Designing a minibinder against a bacterial ankyrin repeat protein

The target is an ankyrin repeat domain-containing protein from a Bacteroidota bacterium, or possibly one domain of it. Its site combines a largely hydrophobic helical surface with neighbouring loop and strand residues.

Target sequence: MVHIFVGKAHSDMEIVKELLSEHPTLLNAAHDWNFGDFETALGAASHVGYKELARYLLDQGAQANIFTAALFGKIEIVRPMLEAFPLTLHAKGPHGFTLLHHAEQGGEDAAEVLEYLRSLGATETKVKLY

The starting binder, of 72 residues: QELSEEEKKELFDELALEEKEEQGLTDEQYQEFYNKIYKLLFEENFELMIVQNPETGNEYLYFGGFLIKYLQ

Here is the predicted structure of the unmutated complex.
């Protein structure tokens, strides 16, 4: 069930809503796409730039993460995280998508975060997991 | 694997202290660091979770989607 739920979170908000109503425990469930490539529904919606679904999942109580914060341009979250854990700049998101990738998917809303990440030296949008 | 609120607090305190020692933080720097991650965890609902590789049994600690520690 988790595989289908996370898979649909890349593209199909209506199926995600239906599955979540039937199986509330899917909200924070992570799917392993192999070799430690873990992804939640929020993570899936985030790296594809599906902001409407990502917002819905957050409103349902999904646990937050730094990649989703970058997508939505939350500098008030991104900056403290990188100040506390500077290596977060190089964090590997689902499938190897980086913070920079997520900020790019955020468009104008994420412009400040994008500039901040670039000022710290971020250049790659996707990295190898292995 | 979700952590109870008590388990989150215990792990959070251990994490913060280890980071203080590893980075050589002064008491003031430590308080600023602690306040930052406390806010992220408890006000911003950042995930704090242990993920286990079912094939190896290795456990990994994630904070807000960032791998911060290998537990075993």
């Amino acid at each position: 069930m988790v595989h289908i739920f996370v898979g649909k979170a890349h593209s199909d908000m209506e199926i995600v809503k239906e599955l979540l109503s039937e199986h509330p425990t899917l909200l924070n469930a992570a799917h392993d796409w192999n070799f430690g490539d873990f992804e939640t529904a929020l993570g899936a919606a985030s790296h594809v730039g599906y902001k409407e679904l990502a917002r819905y999942l957050l409103d349902q109580g999904a646990q937050a993460n730094i990649f989703t914060a970058a997508l939505f341009g939350k500098i008030e979250i991104v900056r403290p995280m990188l100040e506390a854990f500077p290596l977060t700049l190089h964090a590997k998101g689902p499938h190897g998508f980086t913070l920079l990738h997520h900020a790019e998917q955020g468009g104008e809303d994420a412009a400040e975060v994008l500039e901040y990440l670039r000022s710290l030296g971020a250049t790659e949008t996707k990295v190898k997991l292995y | 694997q979700e952590l109870s609120e008590e388990e989150k607090k215990e792990l959070f305190d251990e994490l913060a202290l280890e980071e203080k020692e590893e980075q050589g933080l002064t008491d003031e720097q430590y308080q600023e660091f602690y306040n930052k991650i406390y806010k992220l965890l408890f006000e911003e609902n950042f995930e704090l979770m242990i993920v286990q590789n079912p094939e190896t049994g290795n456990e990994y600690l994630y904070f807000g989607g960032f791998l911060i520690k290998y537990l075993q």

All structures and binding outcomes here are computed predictions, and none has been measured. Each step makes substitutions in the incumbent, the best design so far, and is compared with it.

Step 1, E19K/G64A, is predicted to be strongly deleterious. Binder Glu19, in helix 1, only grazes target Ala84, while loop residue Gly64 forms a backbone hydrogen bond with target Ile66. The variant has no reliable placement on the target. Alanine may not suit the loop's backbone shape, but the charge reversal could also be responsible.

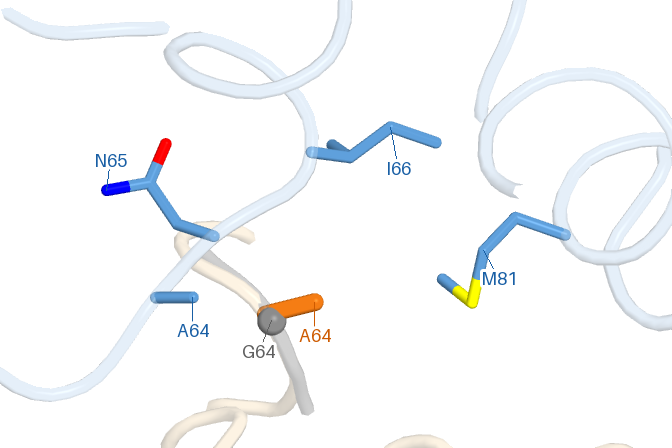
G64A near target Ala64, Asn65, Ile66 and Met81, with the old side chain gray, the new one orange and target residues blue. In every panel, a dashed line is a polar contact in that particular model; the text follows the consensus of the predictions, so the two can differ.

Step 2, L15H/E47R, scores far below the incumbent. Binder Leu15, in helix 1, brushes target Phe85; loop residue Glu47 rests on target Gln63 and pairs its backbone with Ala64. The variant cannot be docked with confidence. Arginine could in principle keep a backbone bond, so these contacts do not explain the loss.

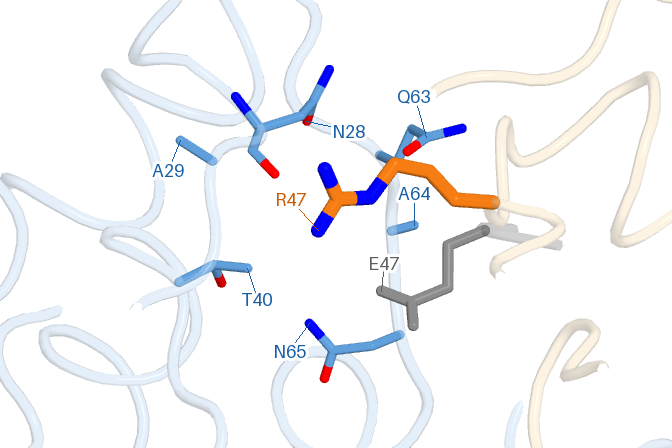
E47R laid onto the earlier pose, near target Gln63, Ala64 and Asn65.

In step 3, N45Q/I68K is predicted to be highly damaging. Binder Asn45, in a loop, hydrogen-bonds to the backbone of target Ala62 and Ala64, and Ile68, in strand 3, lies against target Phe85. No dependable complex emerges. Glutamine may overreach, and lysine brings charge to a hydrophobic contact.

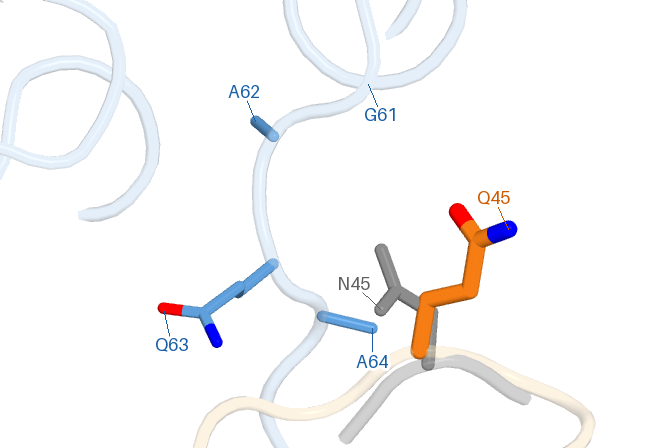
N45Q laid onto the earlier pose, beside target Gly61 through Ala64.

Step 4, F46R/F66I, also scores far below the incumbent. Binder loop residue Phe46 nestles among target Ala64, Asn65, Ile66, Ile77 and Met81. Binder Phe66, in strand 3, covers target Met81, Phe85, Leu87, Thr88 and Ala91. The variant's placement is uncertain. Burying arginine would be costly, although the branched isoleucine may also fit poorly.

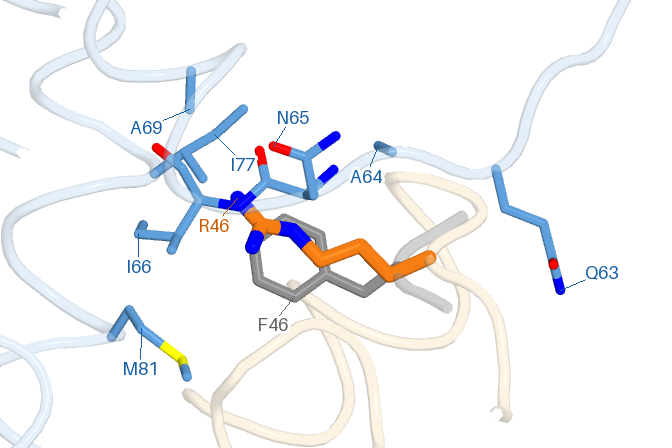
F46R laid onto the earlier pose, near target Ala64, Ile66, Ile77 and Met81.

Step 5, K8R/F46M, is predicted to be deleterious. Binder position 8, in helix 1, skims target Gln63 with either side chain. Met46 keeps target Ala64 and Asn65 but loses Ile66, Ile77 and Met81. The likely reading is that a slender chain cannot fill the space an aromatic ring does.

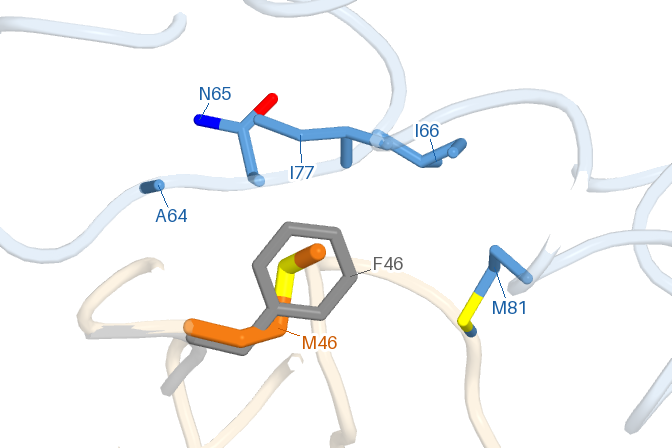
F46M with target Ala64, Asn65, Ile66, Ile77 and Met81.

For step 6, I37S/E59Q, the prediction is severely damaging. Binder Ile37, in helix 2, presses against target Phe85, whereas Glu59, in strand 2, has no lasting contact. No trustworthy pose remains. Small, polar serine plausibly leaves the target's ring poorly covered.

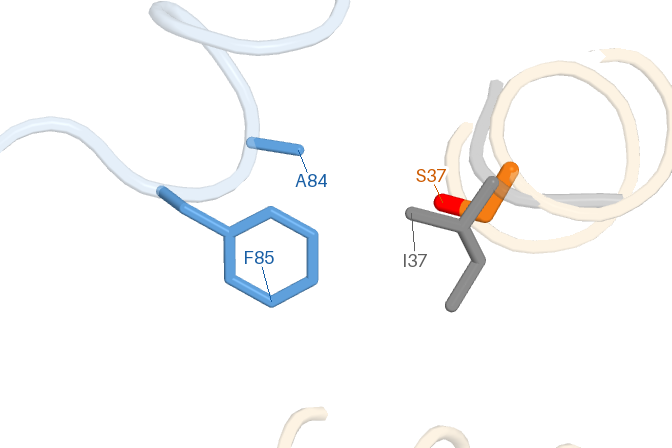
I37S beside target Ala84 and Phe85.

Step 7, E2D/I68L, is predicted to be beneficial. Binder Glu2, in the opening loop, grazes target Asn28, while Asp2 has no stable contact. Leu68 meets target Phe85 as isoleucine did, and binder Glu19 now lies against that ring too. Leucine may let the ring settle more snugly, though neither substitution is tested alone. Both are carried forward in the new incumbent.

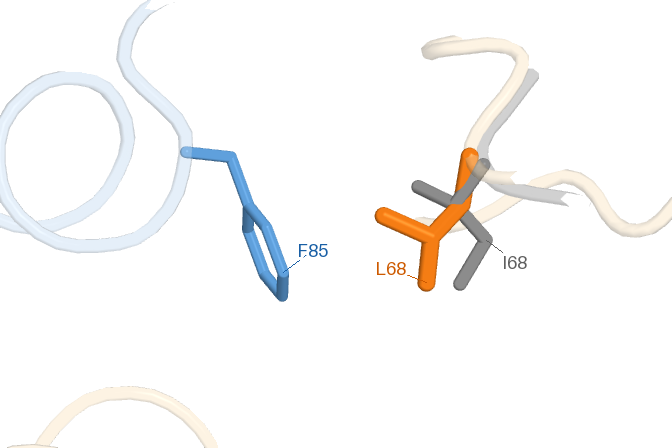
I68L against target Phe85.

Step 8, E19M/V51P, scores below this incumbent. Binder Met19 retains the contact with target Phe85, and Pro51, in strand 1, retains valine's contact with target Phe38. The contacts therefore offer no explanation, but proline lacks a backbone NH and may disturb the strand.

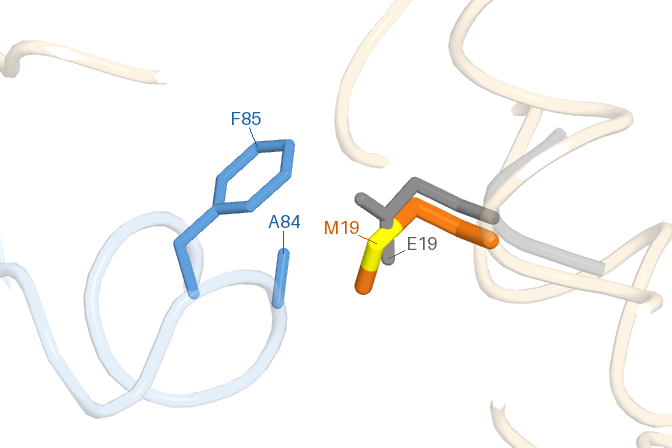
E19M near target Ala84 and Phe85.

In step 9, D2E/V51P is predicted to be strongly deleterious. Binder position 2 makes no steady contact with either side chain. The binder shifts on the target, and Pro51 meets target Val48 instead of Phe38. Both variants carrying this proline lose ground, which suggests that the strand is better served by valine.

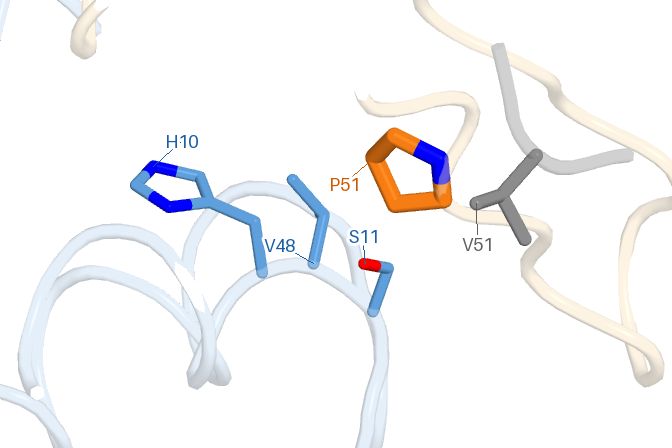
V51P with the old binder laid onto the new pose, near target His10, Ser11 and Val48.

Step 10, K8H/L40V, scores far below the incumbent. Binder Lys8 has only a glancing contact with target Gln63, but Leu40, in helix 2, sits on target Ile77 and Met81. The variant finds no convincing position. Valine is shorter and less suited to helices, making it the likelier cause.

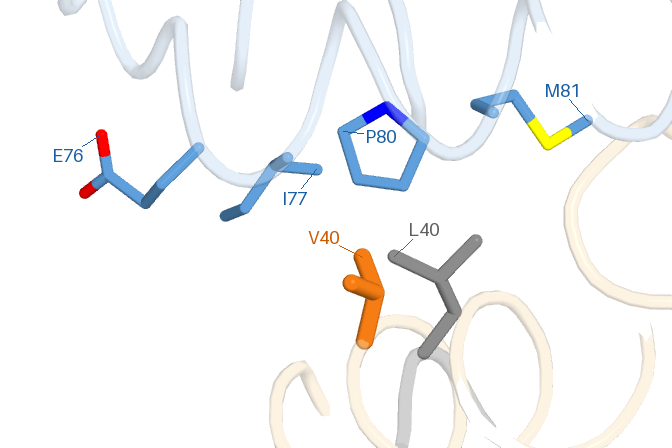
L40V laid onto the earlier pose, near target Ile77, Pro80 and Met81.

Step 11, E19D/K36E, is predicted to be very damaging. Binder Glu19 touches target Phe85, and Lys36, in helix 2, lies on target Pro80 and forms a salt bridge with Glu83. The complex is no longer reliably modelled. Glu36 would replace attraction with repulsion, and the shorter Asp19 may miss the ring.

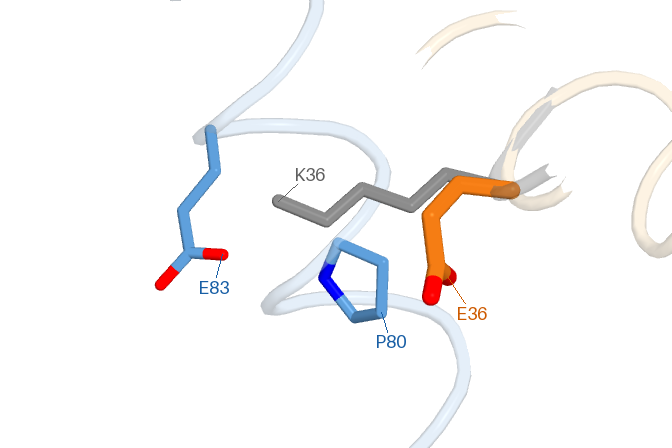
K36E beside target Pro80 and Glu83.

With E19R/F63R, step 12 scores far below the incumbent. Binder Glu19 borders target Phe85, and Phe63, in strand 2, contacts both Met81 and Phe85. No pose is assigned with confidence. Two arginines around this hydrophobic patch would probably be hard to keep hydrated.

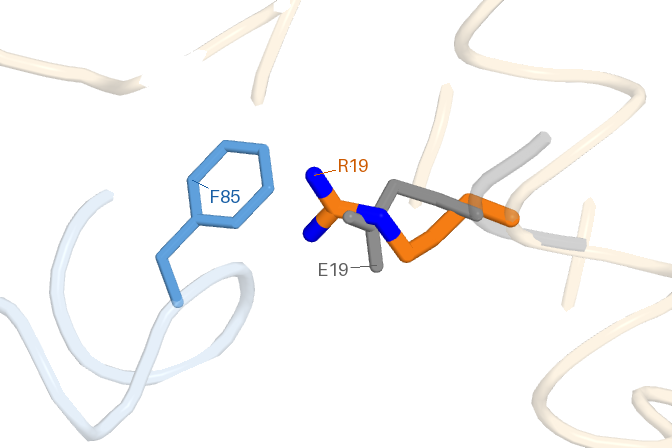
E19R laid onto the earlier pose, next to target Phe85.

Step 13, K36Y/L68F, is predicted to be markedly deleterious. In the incumbent, binder Lys36 engages target Pro80 and Glu83, and Leu68 meets Phe85; the variant has no dependable pose. Tyrosine cannot form the salt bridge, and phenylalanine may crowd the target's ring.

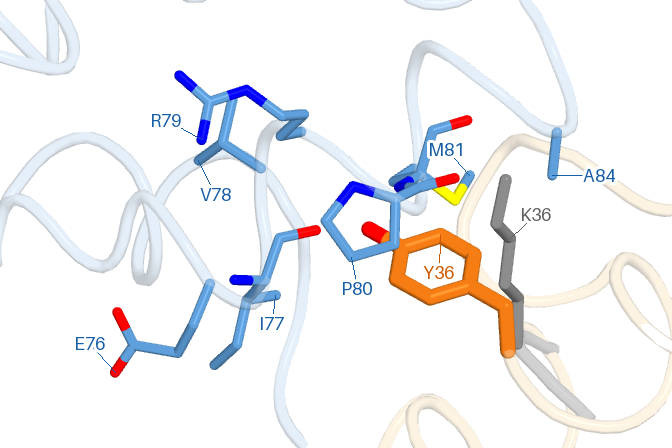
K36Y laid onto the earlier pose, near target Ile77, Pro80, Met81 and Ala84.

Step 14, F66L/L67Q, is predicted to be advantageous. In strand 3, binder Leu66 keeps phenylalanine's contacts with target Met81, Phe85 and Thr88 but gives up Leu87. Position 67 has no persistent target contact before or after. Leucine may fit more comfortably, or glutamine may suit the binder's own fold; the contacts do not settle which. Both substitutions join the incumbent.

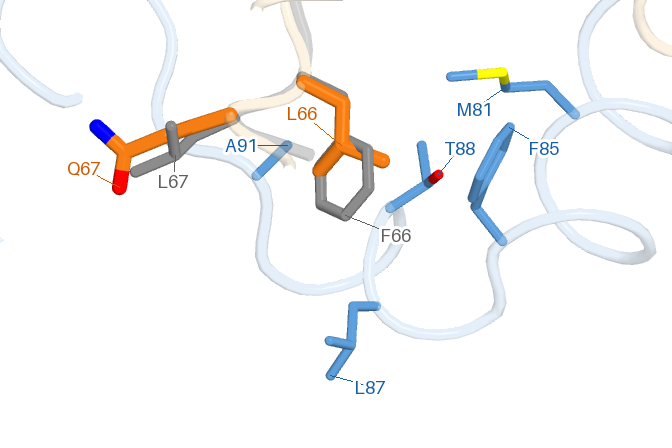
F66L/L67Q with target Met81, Phe85, Leu87, Thr88 and Ala91.

Step 15, F33Y/N45I, scores far below the updated incumbent. Binder Phe33, in helix 2, rests on target Ala84 and Phe85, while Asn45 hydrogen-bonds to the backbone of target Gly61, Ala62 and Ala64. The variant cannot be placed reliably. Isoleucine has no side-chain hydrogen bonds to offer, and tyrosine may bury a hydroxyl.

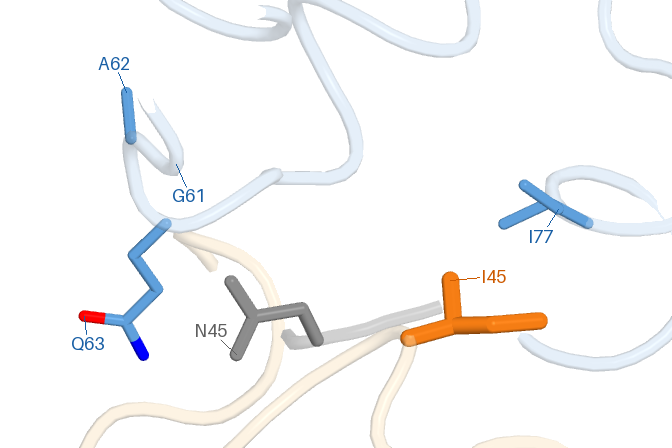
N45I laid onto the earlier pose, near target Gly61, Ala62, Gln63 and Ile77.

In step 16, I37S/Y60W is predicted to be highly damaging. Where binder Ile37 sits firmly against target Phe85, serine only brushes Ala84 and Phe85. Position 60, in strand 2, has no steady contact either way, although binder Tyr62 gains one with target Phe38. Together with step 6, this suggests that position 37 needs hydrophobic bulk.

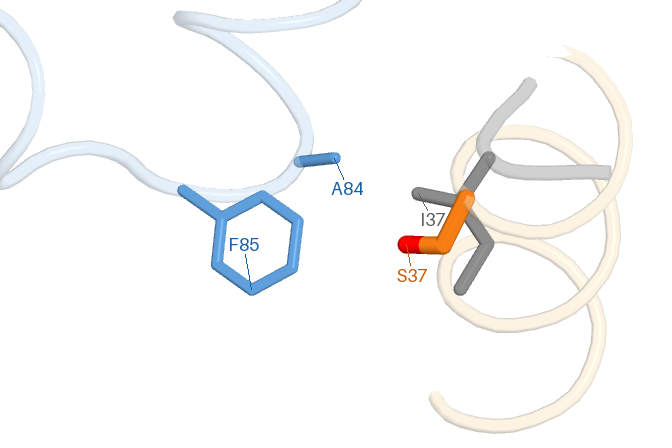
I37S with target Ala84 and Phe85.

The best design overall comes from step 14 and carries E2D/F66L/L67Q/I68L. It scores far above the start, and its interface is predicted with confidence.

Its sequence: QDLSEEEKKELFDELALEEKEEQGLTDEQYQEFYNKIYKLLFEENFELMIVQNPETGNEYLYFGGLQLKYLQ

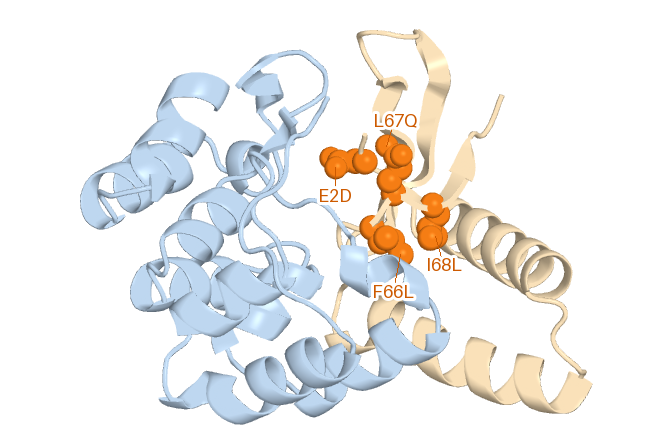
The final complex, with the target pale blue, the binder pale orange and side chains that differ from the start as orange spheres.

The predictions favor a close hydrophobic cover over target Ile77, Met81 and Phe85. The binder supplies aromatic rings at 33, 46 and 63, and aliphatic side chains at 37, 40, 66 and 68, with leucine at the last two. At the edge, they favor the positive Lys36 opposite target Glu83, Glu19 beside Phe85, and Val51 against Phe38. The target's backbone from Gly61 to Ile66 is met by hydrogen bonds from binder Asn45, Glu47 and Gly64.

They disfavor new charges in the hydrophobic patch, smaller side chains at 37, 40 or 46, loss of the positive charge at 36, replacement of Asn45, and proline in strand 1. Because every substitution is tried with a partner, each of these preferences remains an inference.